The starting design was a 71-residue helical minibinder modelled against bacterial large ribosomal subunit protein uL18.

Target: MTKNINRKYKVSNKIKAVSKKPRLVVFRSNKEIYAQIVDIDGKILASASSLKTSGKNKTLAAKDVGVYLAEQAKSKKITDIVFDRRCYKYHGRIAALAEGARSAGLNF

Starting design: SEEEEEREELIERFEFMLEYAKKIIDSKRLRREVNRVARRFKRVLKEAGRDESVEEIDRLIEELIRILARA

Computed backbone of the complex, before any changes:
């Protein structure tokens, strides 16, 4: 029985209710990293993954995911977002992805 | 214990990710794939040993990543 996932989810929902900016949401496995930019209604505006970056250092691959995601967002004139890392700590590959996205022009 | 905490963290991440995937995926085909992963997750919780279940849950997270990348 998986109790209290709703507690973490409720905090995230409160952030969404305050901000109207699109959210950059990140998910990570030991091998891969994935991110999406979604609007307040849940529509996917951009997405990127490390799935096709074989042979790369995982941290460098995460940075590249951030860069690619930012380039997609900018092509749709989206530059201001909220970074939503959920249950992940802000370090390692999560931080590298954020660095890549910022370096390519996203504001958060 | 630390191992129990690691397993619980992965379970929470998977369950949150599963809820997220169900919320944003409209494709009936992709939802069937999500449901397949959810069934494997249930089996992992019932059958696997602690160390094996940690590794299997991580693989299930990776499978959800692959499904989301196609959405």
């Amino acid at each position: 029985m998986t109790k209290n996932i709703n507690r973490k989810y409720k905090v995230s929902n409160k952030i969404k209710a305050v901000s109207k900016k699109p959210r950059l949401v990140v998910f990570r496995s030991n091998k891969e990293i994935y991110a999406q930019i979604v609007d307040i209604d849940g529509k996917i505006l951009a997405s990127a993954s490390s799935l096709k970056t074989s042979g790369k250092n995982k941290t460098l691959a995460a940075k590249d995911v951030g860069v690619y995601l930012a380039e997609q967002a900018k092509s749709k004139k989206i530059t201001d977002i909220v970074f939503d890392r959920r249950c992940y700590k802000y370090h390692g590959r999560i931080a590298a992805l954020a660095e890549g996205a910022r370096s390519a022009g996203l504001n958060f | 214990s630390e191992e129990e905490e690691e397993r619980e963290e992965l379970i929470e991440r998977f369950e949150f990710m599963l809820e997220y995937a169900k919320k944003i995926i409209d494709s009936k085909r992709l939802r069937r794939e999500v449901n397949r992963v959810a069934r494997r997750f249930k089996r992992v919780l019932k059958e696997a040993g602690r160390d094996e279940s940690v590794e299997e849950i991580d693989r299930l997270i990776e499978e959800l990543i692959r499904i989301l990348a196609r959405a």

Its first helix laid F16, M17 and Y20 over the target's strand residue F27, with Y20 hydrogen-bonded to target Q36 and I24 touching target I44. Its third helix ran from the target's S29–N30 loop, contacted by D58, to the target's Y34 and L51, both contacted by I65. Structures and effects on binding were all computed rather than measured. Each mutant was compared with the baseline, the best design up to that point.

In the computational screen, L10→N/K28→R was predicted to strengthen binding, and became the baseline. Neither binder position, in the first and second helices respectively, touched the target steadily before or after. The contacts therefore did not explain the gain, and neither mutation could be credited alone.

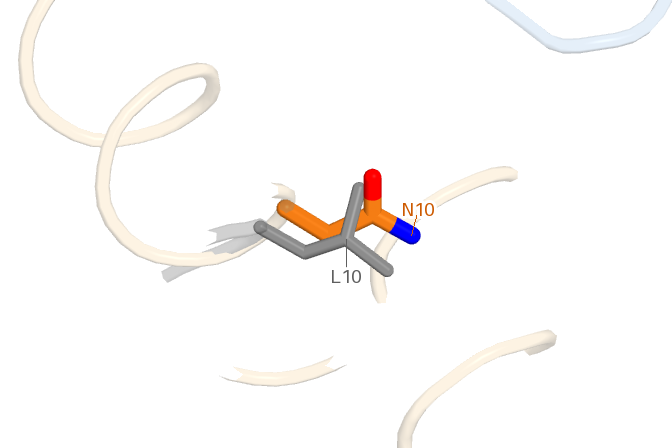
L10→N, with no target residue near enough to draw; close-ups show old side chains in gray, new ones in orange and target residues in blue. The close-ups each come from a single predicted structure, whose polar contacts are dashed; the description keeps to bonds found in a majority of the models.

Introducing F16→L/E62→Y sharply lowered predicted binding. F16 had rested on target F27, R86 and C87, while E62 had lain against target K31 and the like-charged E32. The mutant could not be placed reliably, and the two effects could not be separated here.

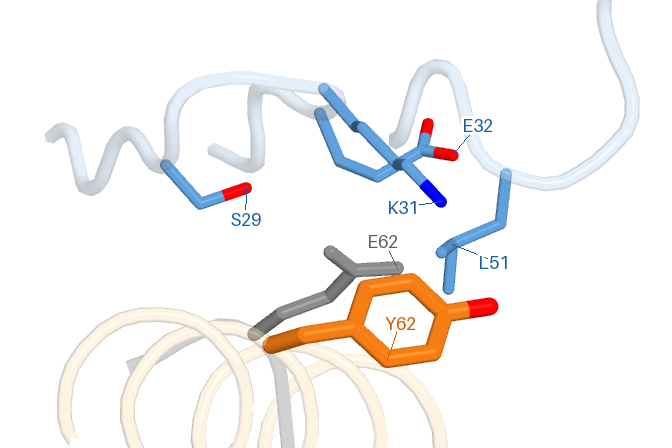
E62→Y overlaid on the earlier pose, beside target S29, K31, E32 and L51.

With M17→Y, modelled binding worsened. The tyrosine kept methionine's contact with target F27 and added hydrogen bonds to target Y88 and the backbone of target R28. Elsewhere, binder I65 reached target S29, and binder R66 lost its salt bridge to target E32. These changes did not clearly explain the decline, although burying a hydroxyl can cost more than its hydrogen bonds return.

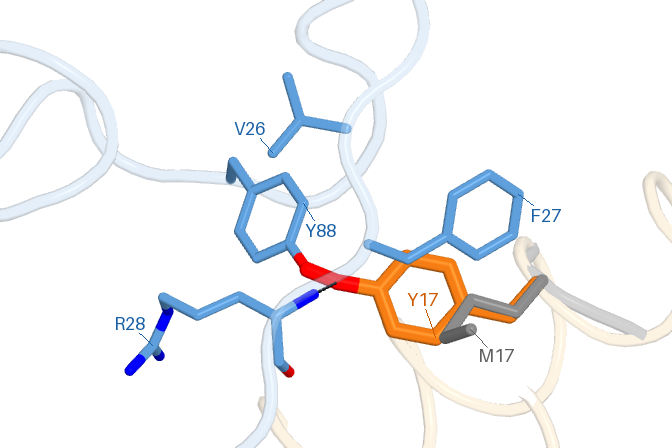
M17→Y near target F27, R28 and Y88, with the old binder overlaid on the new pose.

The predicted consequence of A69→D was a large loss. Alanine, near the end of the third helix, had sat against target Y34. No dependable pose emerged for the mutant, perhaps because a carboxylate pressed against an aromatic ring would shed water without finding a partner.

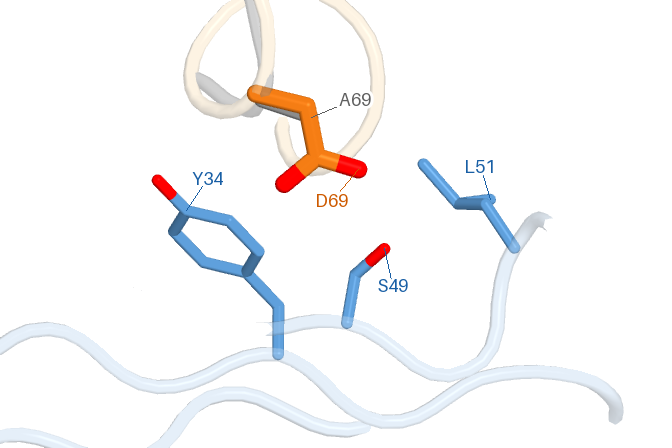
A69→D overlaid on the earlier pose, beside target Y34, S49 and L51.

On its own, F16→L was predicted to weaken binding, though less than when paired with E62→Y. Leucine still touched target F27 but no longer reached R86 or C87. Binder Y20 also lost its hydrogen bond to target Q36, and binder L68 left target F27. The broad phenylalanine ring apparently helped seat its neighbours as well as itself.

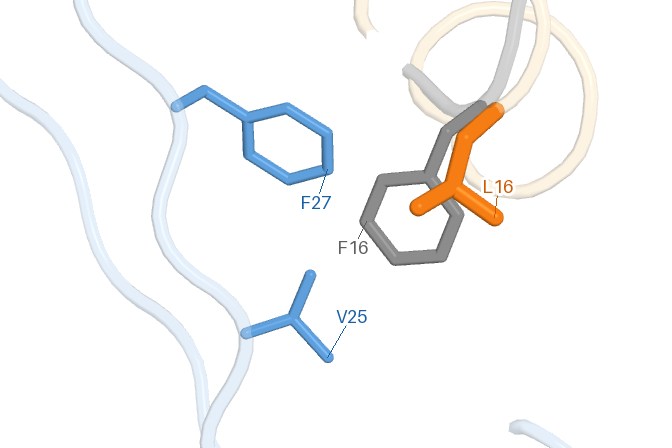
F16→L near target V25 and F27, with the old binder overlaid on the new pose.

Introducing I61→W greatly reduced computed binding. Isoleucine had fitted against target S29 from the third helix, whereas the tryptophan mutant had no trustworthy placement. The indole was probably too bulky for the space beside this loop.

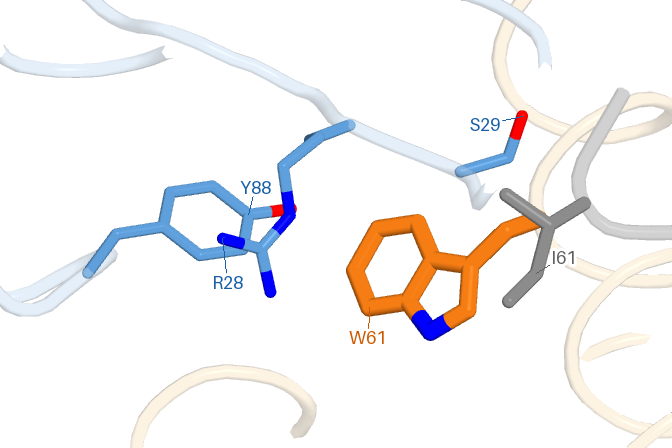
I61→W near target R28, S29 and Y88.

With M17→L, predicted binding held roughly steady, and the baseline was retained. Leucine covered target F27 as methionine had, and only the contact of binder I65 with target E32 disappeared. A medium-sized aliphatic side chain seemed sufficient here.

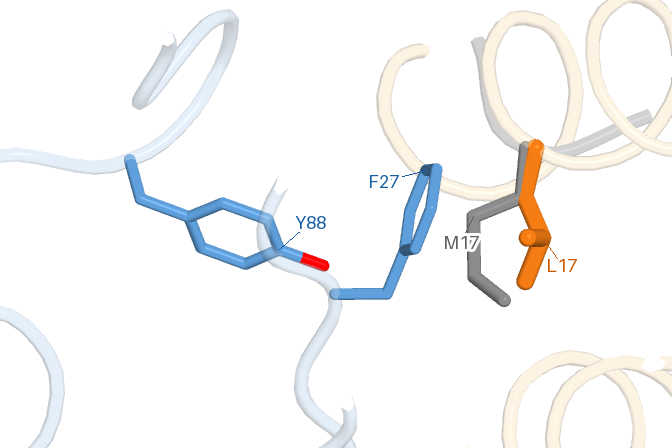
M17→L near target F27 and Y88.

For D58→E, the computed result was a large loss. Aspartate had hydrogen-bonded to both the backbone and side chain of target N30; glutamate kept only the backbone bond. Binder E62 also lost target K31, and binder I65 lost target E32 and L51. Since the charge was unchanged, the extra methylene may have disturbed the third helix's seating.

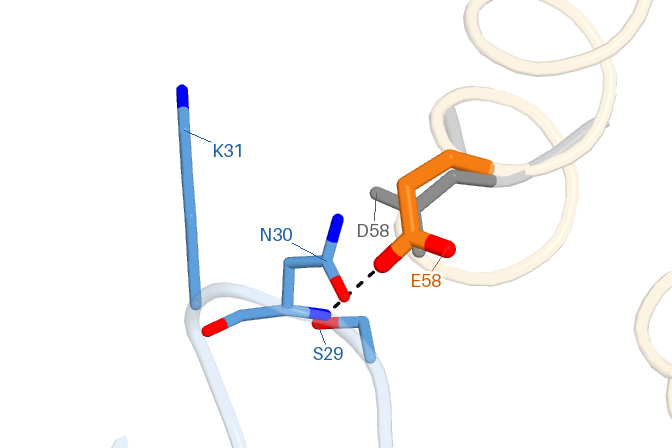
D58→E near target S29, N30 and K31, with the old binder overlaid on the new pose.

In the screen, E62→F was predicted to weaken binding severely, leaving no credible pose. Although it removed an acid from beside target E32, it put a nonpolar ring where glutamate had met the charged K31–E32 stretch. Together with the earlier tyrosine-containing mutant, this suggested that aromatics suited the site poorly.

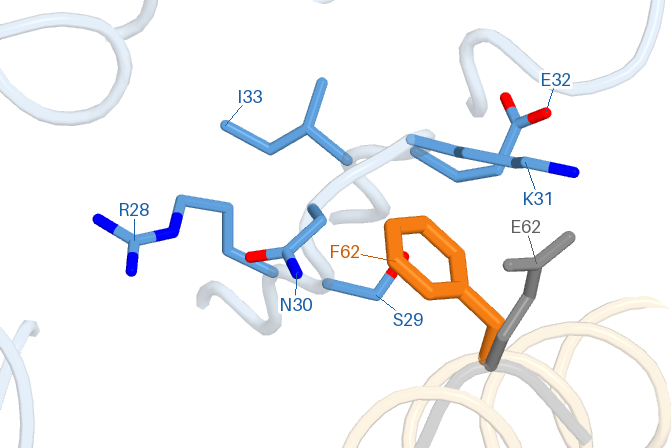
E62→F overlaid on the earlier pose, beside target residues R28 to I33.

Introducing I61→S lowered modelled binding drastically. Serine gave up isoleucine's packing against target S29 and only grazed target R28. Taken with the tryptophan mutant, this implied a need for a nonpolar side chain of intermediate size.

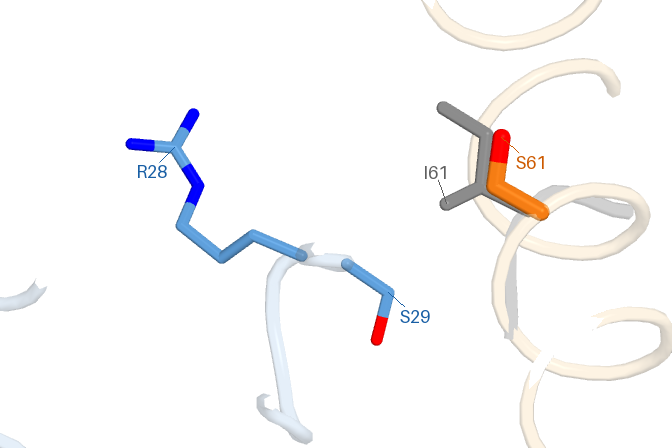
I61→S near target R28 and S29.

With D58→I, predicted binding worsened greatly, and the complex could not be modelled with confidence. Isoleucine's side chain could form neither of aspartate's hydrogen bonds to target N30. As glutamate had also fared badly, the loop appeared to favor a group both short and polar.

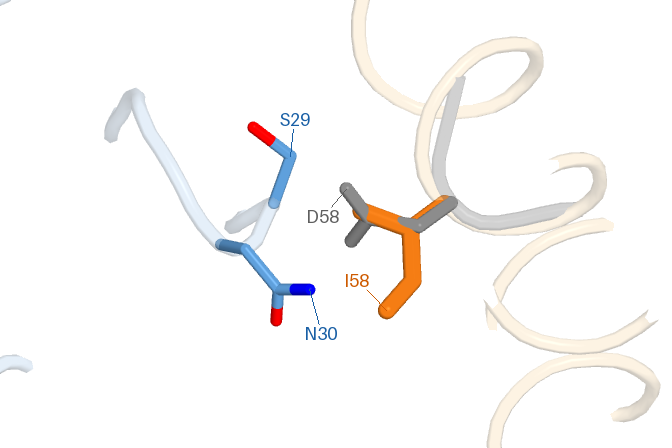
D58→I overlaid on the earlier pose, beside target S29 and N30.

R66→M made essentially no difference to the predicted binding and was not carried forward. Methionine kept arginine's contact with target L51 but gave up the salt bridge to target E32. That bridge thus seemed dispensable, making its loss an unlikely explanation for the M17→Y result.

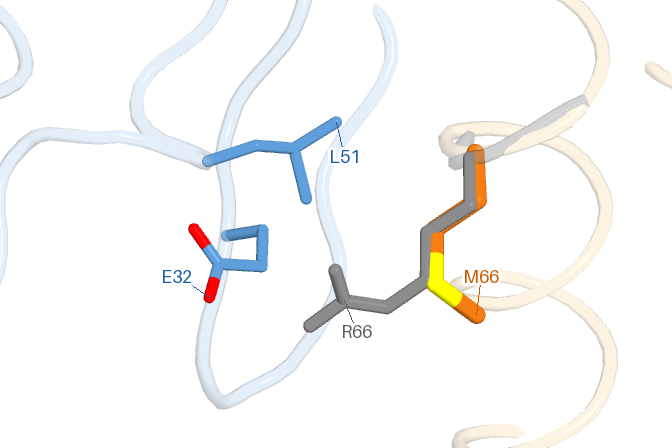
R66→M near target E32 and L51.

The screen predicted that E62→R would weaken binding. Arginine ended the like-charge pairing with target E32 but only packed against that residue, and it lost target K31. The side-chain hydrogen bond between binder D58 and target N30 also went, as did binder R66's salt bridge. Glutamate may have suited this mixed-charge patch because of the target's adjacent lysine.

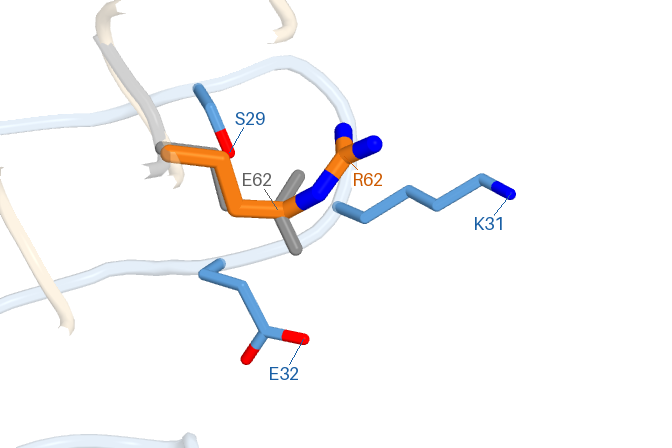
E62→R near target S29, K31 and E32, with the old binder overlaid on the new pose.

Introducing I65→N/R66→W cut predicted binding steeply and left the pose uncertain. I65 had touched target F27, R28, E32, Y34 and L51, so a small polar replacement plausibly stripped away central packing. The bulky tryptophan, replacing arginine beside target E32 and L51, could also have been responsible.

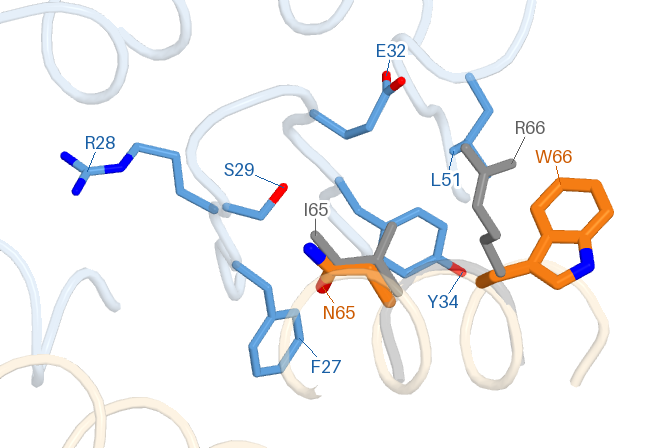
I65→N/R66→W overlaid on the earlier pose, near target F27, E32, Y34 and L51.

With I65→Y, modelled binding improved, and this mutant became the baseline. The pose shifted as tyrosine left target F27, R28 and E32, kept Y34 and L51, reached S47 and S49, and hydrogen-bonded to the backbone of A48. A ring ending in a hydroxyl seemed well matched to this strand, offering both packing and a polar anchor.

In the new pose, binder R13 packed against target R28, binder I61 against target Y34, and binder E62 against target L51, away from K31 and E32. Binder D58 kept only its backbone bond to target N30, so the side-chain bond was apparently not essential in this arrangement.

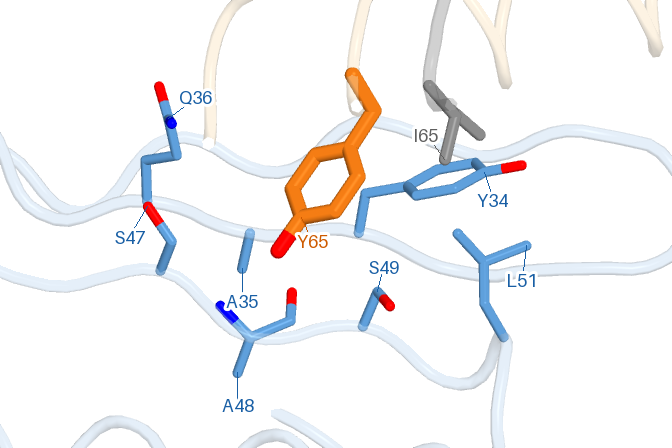
I65→Y near target Y34, S47, A48, S49 and L51.

The computed consequence of D58→E/Y65→W was a large loss, with no reliable pose. Tryptophan lacked the hydroxyl that had reached target A48, and glutamate lengthened the side chain facing target N30. Because D58→E alone had already been very damaging on the previous baseline, tryptophan's share remained unknown.

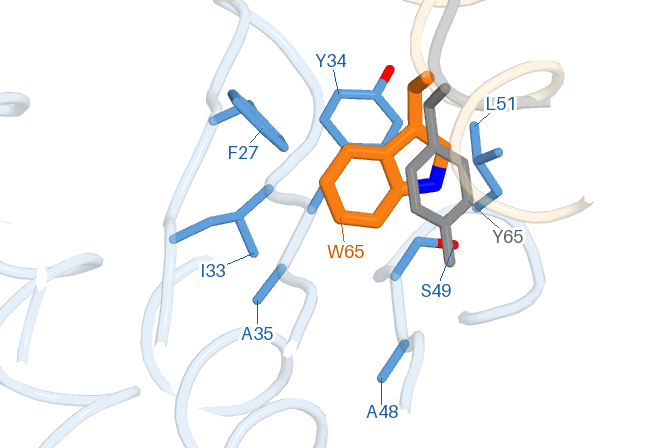
Y65→W overlaid on the earlier pose, near target Y34, A48, S49 and L51.

In the screen, R13→M was predicted to strengthen binding, and it was carried forward. This first-helix arginine had hydrogen-bonded to target N30 but lay close to the like-charged target R28. Methionine gave up that bond, stayed against R28 and added packing on target F27. Relief of repulsion and extra nonpolar contact probably outweighed the lost bond.

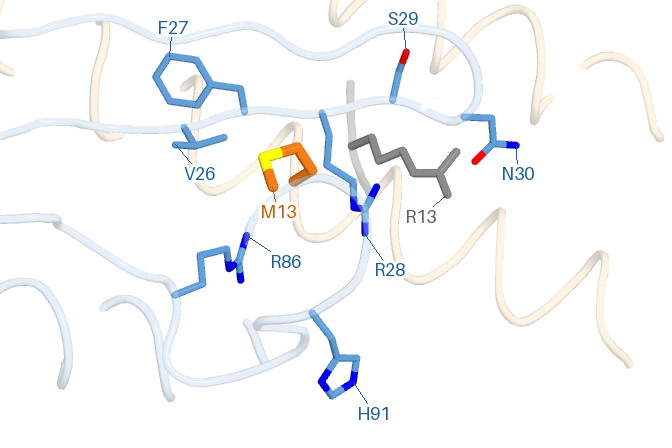
R13→M near target F27, R28, N30 and R86.

The best design overall thus carried L10→N/R13→M/K28→R/I65→Y. It was predicted to bind far better than the starting design, through a confidently modelled interface that also included a salt bridge from binder E9 to target R28.

Final design: SEEEEEREENIEMFEFMLEYAKKIIDSRRLRREVNRVARRFKRVLKEAGRDESVEEIDRLIEELYRILARA

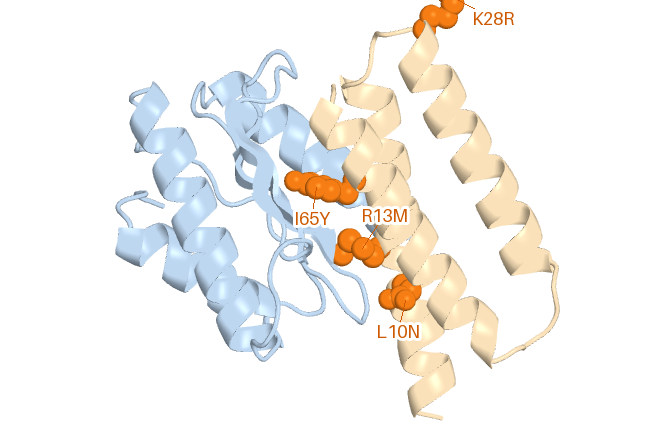
The final complex, with the target in pale blue, the binder in pale orange and side chains differing from the start as orange spheres.

Overall, the predictions favored a largely nonpolar first-helix face over target F27: methionine rather than arginine at binder position 13, phenylalanine at 16, and methionine or leucine rather than tyrosine at 17. Binder Y20, I24 and L68 completed this surface, with Y20 and the L68 backbone bonding to target Q36, although none was varied. On the third helix, the predictions favored a short aspartate at 58 for target N30, a medium-sized hydrophobe at 61 for target S29 and Y34, and tyrosine at 65 to pack on target Y34 and L51 while bonding to the A48 backbone. Binder position 66 accepted arginine or methionine. At least in the earlier pose, the predictions argued against lengthening or removing the acid at 58, very large or small polar residues at 61, aromatics or arginine in place of glutamate at 62, and an acid at 69 facing target Y34.